Student: Which surface of the target does this minibinder cover?

Tutor: The target is a DUF4406 domain-containing protein from Burkholderiales. The binder covers a helical stretch rich in aromatic and basic side chains, the neighbouring strands and part of an acidic tail. All structures and outcomes here are computed predictions, untested by experiment.

Student: The target sequence is: MTTLYLAGPMSGIVDADGVPNLNFPLFNAEAARLRALGYTVVNPAEINGGAAELVACAAMTPAELKAHWRKCMRRDIPAMMECDAIALLPNWFKSKGAKLEVRIGSDLDMPINMAADLVDRVWDFSDLDYEEVA
The starting binder is: DALGRQWVLLTRRFIRRYARRADVTDDDGDDPPDRLMARMEALRRNNPRPDAATMREFREIMAELRQ

Predicted starting complex, target first:
């Protein structure tokens, strides 16, 4: 069974009304979609209780948010390292946390894909090997 | 199809090339590698079923991401 770690931006993301939502709707929707395809998904938005984290973060000062970010990273990086692959949400490269996760995963030779590319079936990521023909 | 597989494999390669070059301390995501990633995401978003011209543009973006 292939286990995916879902990575993407959380902090600074707001809904249409300008209200912070930590991008949880997108994380949760993709996790549900990938699970329906047969993947096991480690979704950071679920690990800390979802809605409770949204309420807590809304009350934080910038300094408290930075401390919270460190706490999340200390929890999330070990969880990511236990996964088979990383699946990336849009705009992930605008997030320091996601960029750090991708750098670590890349240096550890973990498969890294855009989540949107995982559409038809559970892949054995070795099946995606390809030699580019110039 | 064959282009769909190439698309996925090129995206994996681009992400790995990006990872070796990006400044992970950059909070804004606007350094040169980040801008190339943004162009790649826009290309993918605008071309959900890529054709040969799309693949050519993707390879050009990848070539700008220096080894």
């Amino acid at each position: 069974m292939t286990t995916l770690y879902l990575a993407g931006p959380m902090s600074g993301i707001v809904d249409a009304d300008g209200v912070p939502n930590l991008n949880f709707p997108l994380f949760n929707a993709e996790a549900a979609r990938l699970r329906a395809l047969g993947y096991t998904v480690v979704n950071p938005a679920e690990i800390n209780g979802g809605a409770a984290e949204l309420v807590a973060c809304a009350a934080m000062t910038p300094a408290e948010l930075k401390a919270h970010w460190r706490k999340c990273m200390r929890r999330d990086i070990p969880a990511m390292m236990e996964c088979d692959a990383i699946a990336l949400l849009p705009n992930w490269f605008k997030s320091k946390g996601a960029k750090l996760e991708v750098r670590i995963g890349s240096d550890l030779d973990m498969p890294i894909n855009m989540a949107a590319d995982l559409v038809d079936r559970v892949w054995d990521f070795s099946d995606l090997d390809y030699e580019e023909v110039a | 199809d064959a282009l769909g597989r190439q698309w996925v494999l090129l995206t994996r390669r681009f992400i790995r090339r990006y990872a070796r070059r990006a400044d992970v301390t950059d909070d804004d995501g606007d350094d040169p590698p980040d801008r190339l990633m943004a162009r790649m995401e826009a290309l993918r978003r605008n071309n959900p079923r890529p054709d040969a011209a799309t693949m050519r543009e993707f390879r050009e973006i990848m070539a700008e991401l220096r080894q």
How do they meet?

Tutor: Binder positions run to 67, and every higher number I mention is the target's. In binder helix 1, I15 and Y18 rest on target W92. The following loop lies along K99, L100 and R103. In helix 2, M37 sits against W92 and F93, and R44 forms a salt bridge with D117. The best design so far is the parent for each trial.

Student: Does the Y18W/D23T variant still hold onto the target as well as before?

Tutor: Yes, about as well, by prediction. The larger ring at 18 keeps W92 and reaches K99 and V102, while loop position 23 loses its backbone hydrogen bond to K99. Gains and losses may cancel. The parent stays.

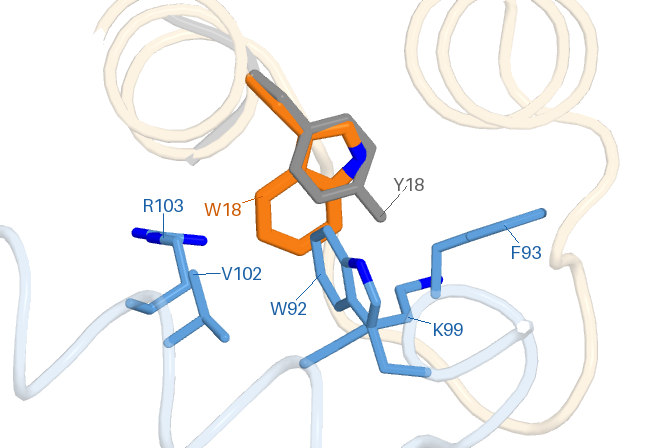
Y18W near target W92, K99 and V102, with the old side chain gray, the new one orange and target residues blue. Throughout, dashed lines are the polar contacts of just the one model drawn; the text counts only contacts that most of the models share.

Student: Is binding lower or higher after R12Y/D34E/M37K?

Tutor: Far lower, in the prediction. In the parent, R12 lies against target N113 and L128, D34 pairs with K99, and M37 covers W92 and F93. The variant cannot be placed reliably, so there are no new contacts to explain the drop.

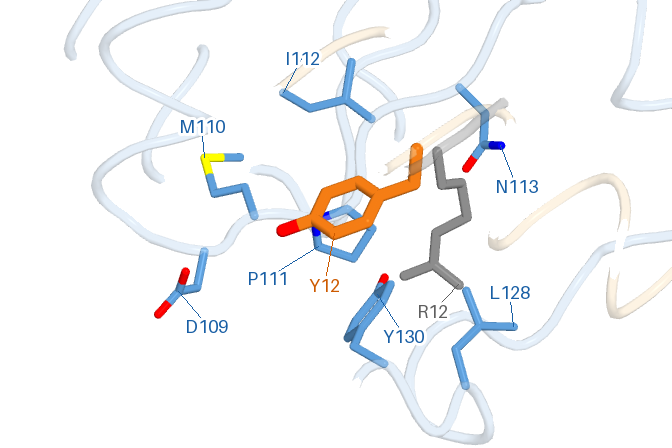
R12Y beside target I112, N113 and L128.

Student: Is L9V/L10I/V24N/R59K harmful or helpful?

Tutor: Harmful, the prediction suggests. Binder V24 leans on target K99, L100 and R103, whereas N24 finds no lasting contact. A polar amide may suit leucine and those long carbon stems poorly, though it is not tested alone. V9 keeps Y130 and adds L128, and positions 10 and 59 stay off the target.

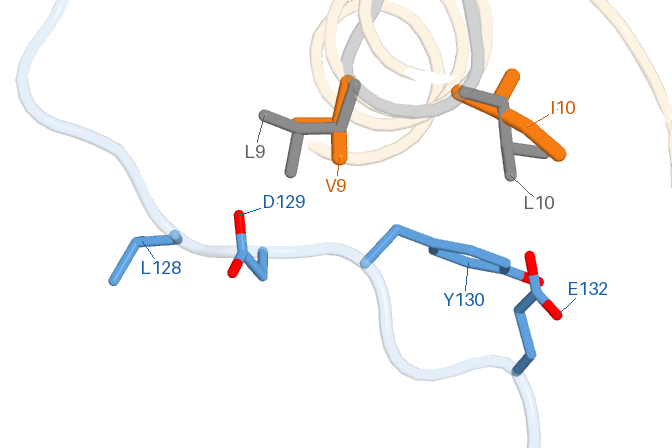
L9V/L10I near target L128 and Y130.

Student: Does Q6F/M37E/R59K hold on as well as the parent?

Tutor: No, it is predicted to hold on less well. E37 still meets target W92 and F93, even hydrogen bonding to W92, but binder I15 loses L88 and M114. A charge beside this hydrophobic patch may cost more than the bond returns. F6 makes no stable contact, and K59 only grazes A134.

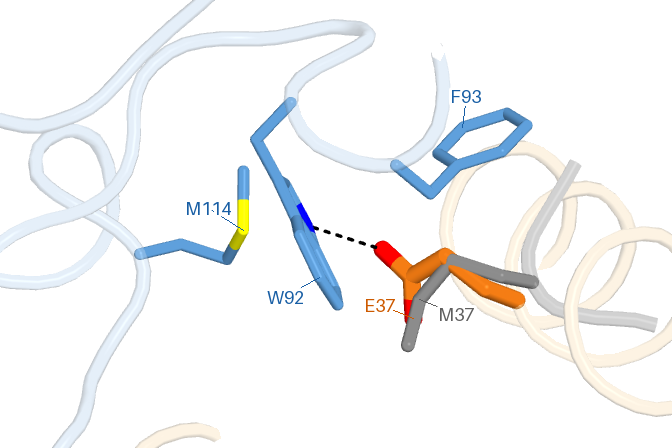
M37E with target W92, F93 and M114.

Student: Is binding lower or higher with G29V/M37W?

Tutor: Lower, as modelled. W37 keeps both target aromatics and adds M114, but the binder's loop loosens: position 29 loses its light contacts, V24 leaves R103, and D26 loses its backbone hydrogen bond to K99. Either bulk at 37 or losing a flexible glycine could be responsible.

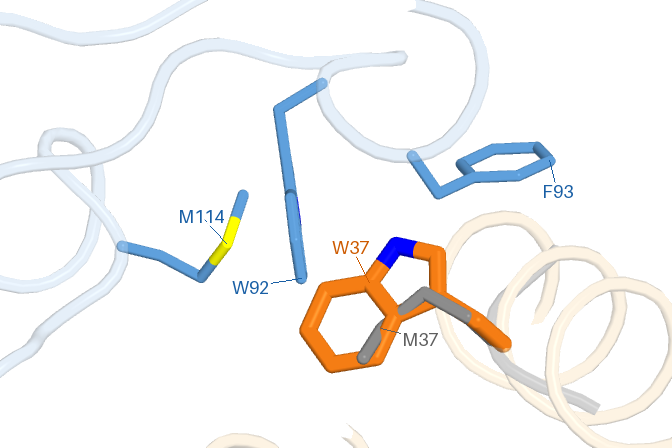
M37W with target W92, F93 and M114.

Student: Does V8P/R66L harm or help?

Tutor: It is predicted to help, and this variant becomes the parent. In helix 1, P8 keeps valine's contact with target D117 but drops W123. Position 66, in helix 3, has no lasting contact before or after. Proline restricts the backbone, which might matter, but the contacts do not explain the gain.

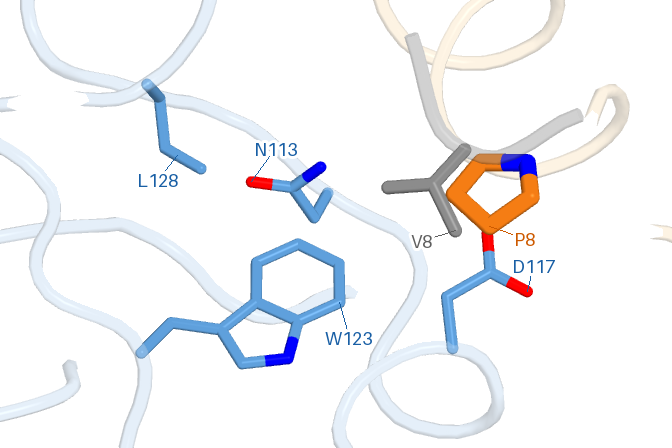
V8P near target D117 and W123.

Student: Does P8R/Y18F/V24I hold on as well as this new parent?

Tutor: No, its computed hold is weaker. Yet R8 adds target W123 to D117, F18 adds F93 and K99 to W92, and I24 adds K99 to L100 and R103. The contacts give no clear reason, and touching more of the target need not improve a design.

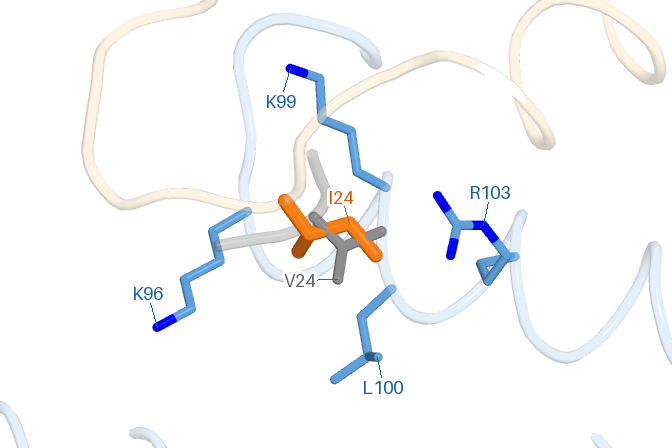
V24I among target K99, L100 and R103.

Student: Is binding lower or higher after R16K/E41R?

Tutor: Predicted binding is much lower. Binder R16 forms a salt bridge with target D109 and a hydrogen bond to the S106 backbone, while K16 merely brushes S106. In helix 2, E41 bonds to the N91 backbone and rests on F93, but R41 hardly reaches either, and the binder shifts. Lysine may lack arginine's reach, and the charge reversal at 41 may also contribute.

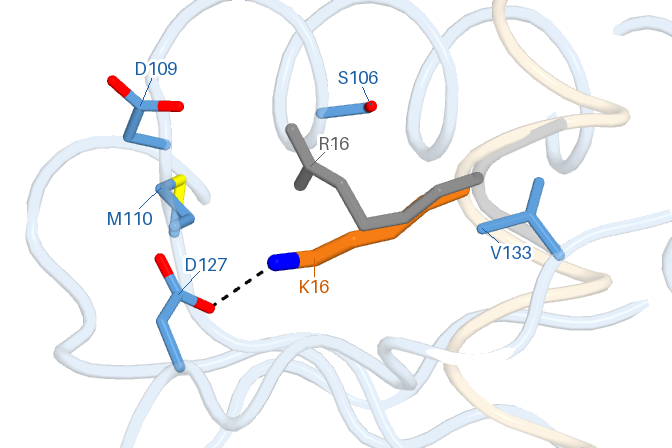
R16K near target S106 and D109.

Student: Is R12N/R17N/A19L/R20F harmful or helpful?

Tutor: Harmful, going by the prediction. L19 settles more firmly than alanine on target V102 and R103. The replaced helix 1 arginines only skim the target in this parent, but they lie near its acidic tail, so removing them may weaken a broader electrostatic attraction.

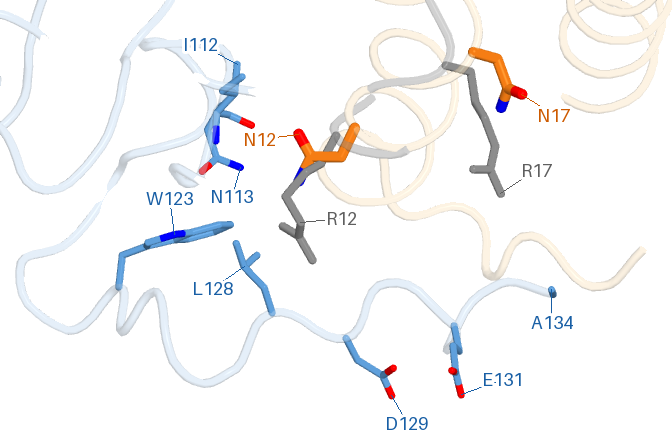
R12N/R17N near target N113, L128, E131 and A134.

Student: Does L9A/Y18H/V24I hold on as well as before?

Tutor: Yes, and it is predicted to hold even better, so it becomes the parent. H18 keeps target W92 and adds K99, I24 trades L100 and R103 for K99, and A9 gives up a faint contact with E131. Elsewhere, binder R12, R13 and R16 gain N113, E132 and Y130 respectively, perhaps because helix 1 sits better. V24I also appears in an earlier, weaker variant, and no single mutation can take the credit.

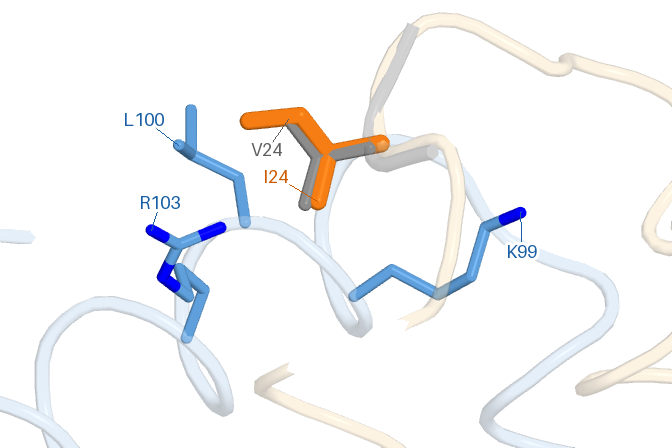
V24I beside target K99, L100 and R103.

Student: Does D23N/E41P/R44F lower or raise binding?

Tutor: It lowers predicted binding sharply, leaving no dependable placement. In the parent, D23 hydrogen bonds to target K99, E41 engages N91 and F93, and R44 pairs with D117. Proline could distort helix 2, and phenylalanine cannot form that salt bridge.

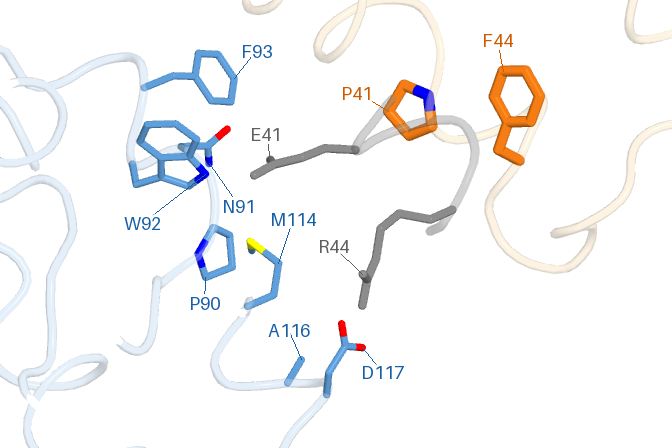
E41P/R44F, laid onto the parent's pose, near target N91, F93 and D117.

Student: Is Q6L/D23Y/D28N/D34S harmful or helpful?

Tutor: Helpful, as computed, and all four mutations pass into the parent. Y23 keeps the backbone hydrogen bond to target K99, and N28 closes in on K94. S34 gives up the salt bridge with K99 and rests on F93, while binder D31 takes over that bridge. I24 and D26 also gain K96, and L6 stays clear. The loop may fit better with fewer crowded negative charges.

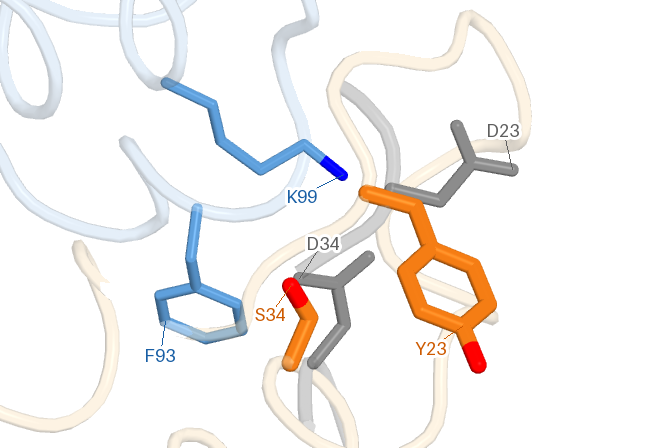
D34S/D23Y with target F93 and K99.

Student: Does R12L/I15G/D27T keep the parent's hold?

Tutor: No, its predicted hold is far weaker, and its position is uncertain. In this parent, R12 touches target N113 and pairs with D124 and D127, I15 nestles among L88, W92 and M114, and D27 just grazes K99. Leucine removes a charge, while glycine removes a hydrophobic side chain and tends to destabilize helices. Either could be costly.

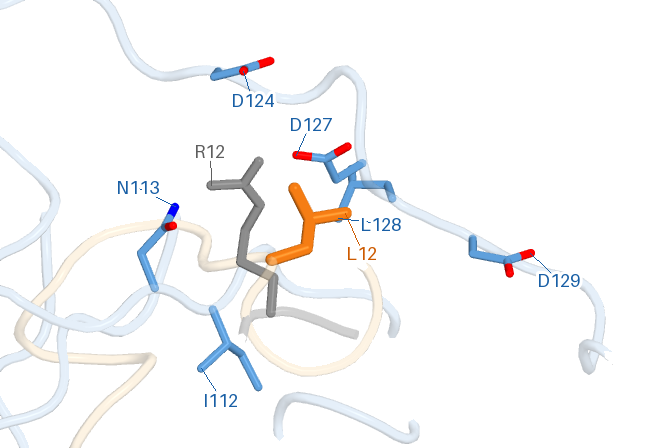
R12L, laid onto the parent's pose, near target N113, D124 and D127.

Student: Is binding lower or higher after N28R/M37E?

Tutor: Far lower, by prediction. R28 loses asparagine's contact with target K94, plausibly through repulsion between positive charges. E37 keeps F93 but loses W92. That fits a preference for methionine at 37, although neither mutation is isolated.

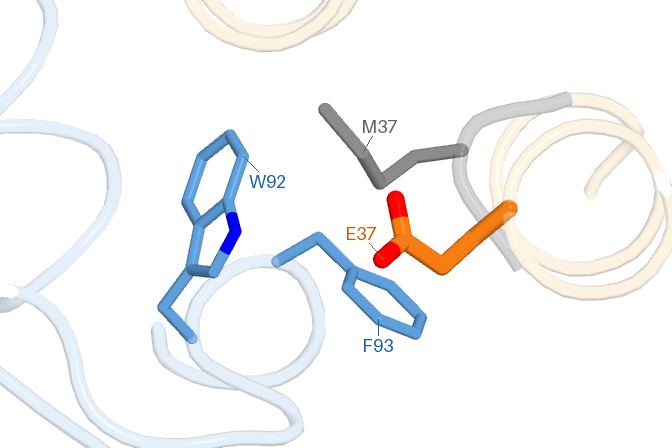
M37E against target W92 and F93.

Student: Does R12L/D27E/D31K/R44F harm or help?

Tutor: It is expected to do great harm, and no trustworthy complex emerges. The mutations remove the charges that pair binder R12 with target D124 and D127, D31 with K99, and R44 with D117. Lost charge complementarity is a likely cause.

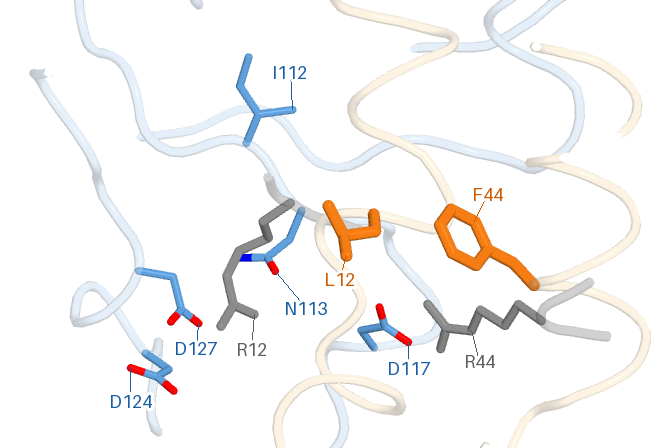
R12L/R44F, laid onto the parent's pose, near target D117, D124 and D127.

Student: Does P8R/R17V/T25G/L66E hold on as well as the parent?

Tutor: No, less well, as modelled. R8 touches target D117 just as proline does, but positions 17 and 66 lose V133. G25 only brushes K96, while binder I24 and D26 leave K96 and N28 leaves K94. Glycine may make the loop too mobile. Both variants carrying P8R fare worse, though always alongside other mutations.

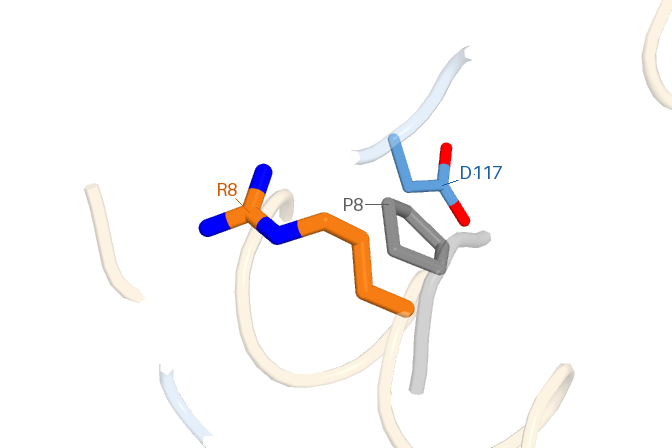
P8R beside target D117.

Student: Is binding lower or higher with R12M/N28V/R44I?

Tutor: Much lower, in the prediction. M12 finds target P111 and F125 but forfeits the salt bridges with D124 and D127. I44 loses D117, and V28 scarcely reaches K94. Hydrophobic contact seems a poor substitute for those charge pairs, and the parent stays.

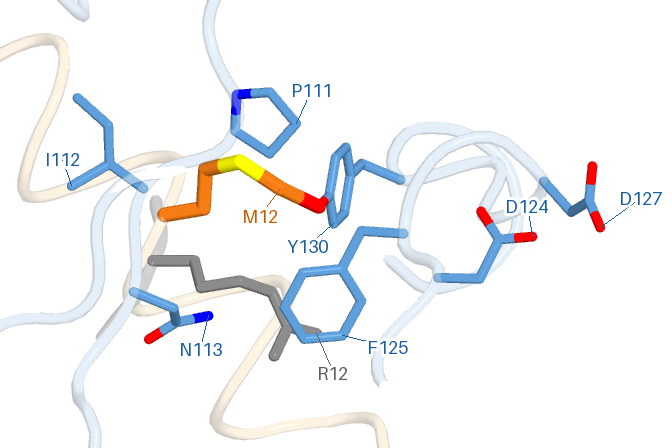
R12M near target P111, D124, F125 and D127.

Student: Which design comes out best overall?

Tutor: The one carrying Q6L/V8P/L9A/Y18H/D23Y/V24I/D28N/D34S/R66L. It is predicted to bind far better than the start, with a confidently modelled interface.
Its sequence is: DALGRLWPALTRRFIRRHARRAYITDDNGDDPPSRLMARMEALRRNNPRPDAATMREFREIMAELLQ

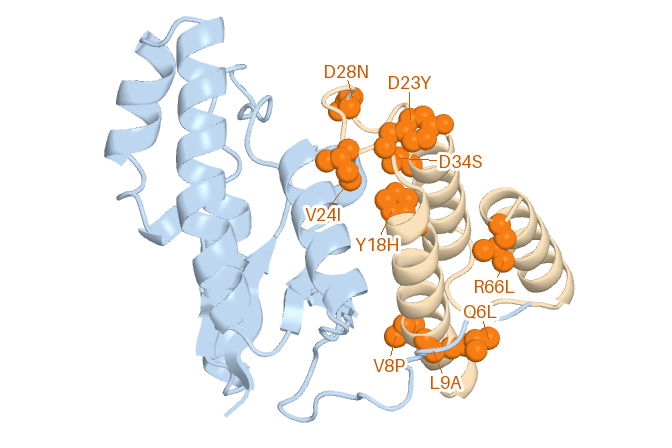
The whole final complex, with the target pale blue, the binder pale orange and side chains that differ from the start as orange spheres.

Student: So what does this target want from a binder?

Tutor: The predictions favor a hydrophobic centre flanked by matching charges, though every trial combines mutations, so individual roles are inferred. At the centre, binder I15 and M37 cover the target patch of L88, W92, F93 and M114, with a ring at 18 against W92. Arginines at 12 and 44 meet the target's aspartates.

Along the target's lysine-rich helical stretch, they favor a branched hydrophobic residue at binder position 24, a neutral polar one at 28 and an acid placed to meet K99, here D31. Position 23 bonds through the backbone and accepts quite different side chains.

They favor keeping R16 and E41 too. The changes to avoid are charge or extra bulk at 37, glycine at 15, loss of arginine at 12 or 44, and positive loop residues facing the target's lysines.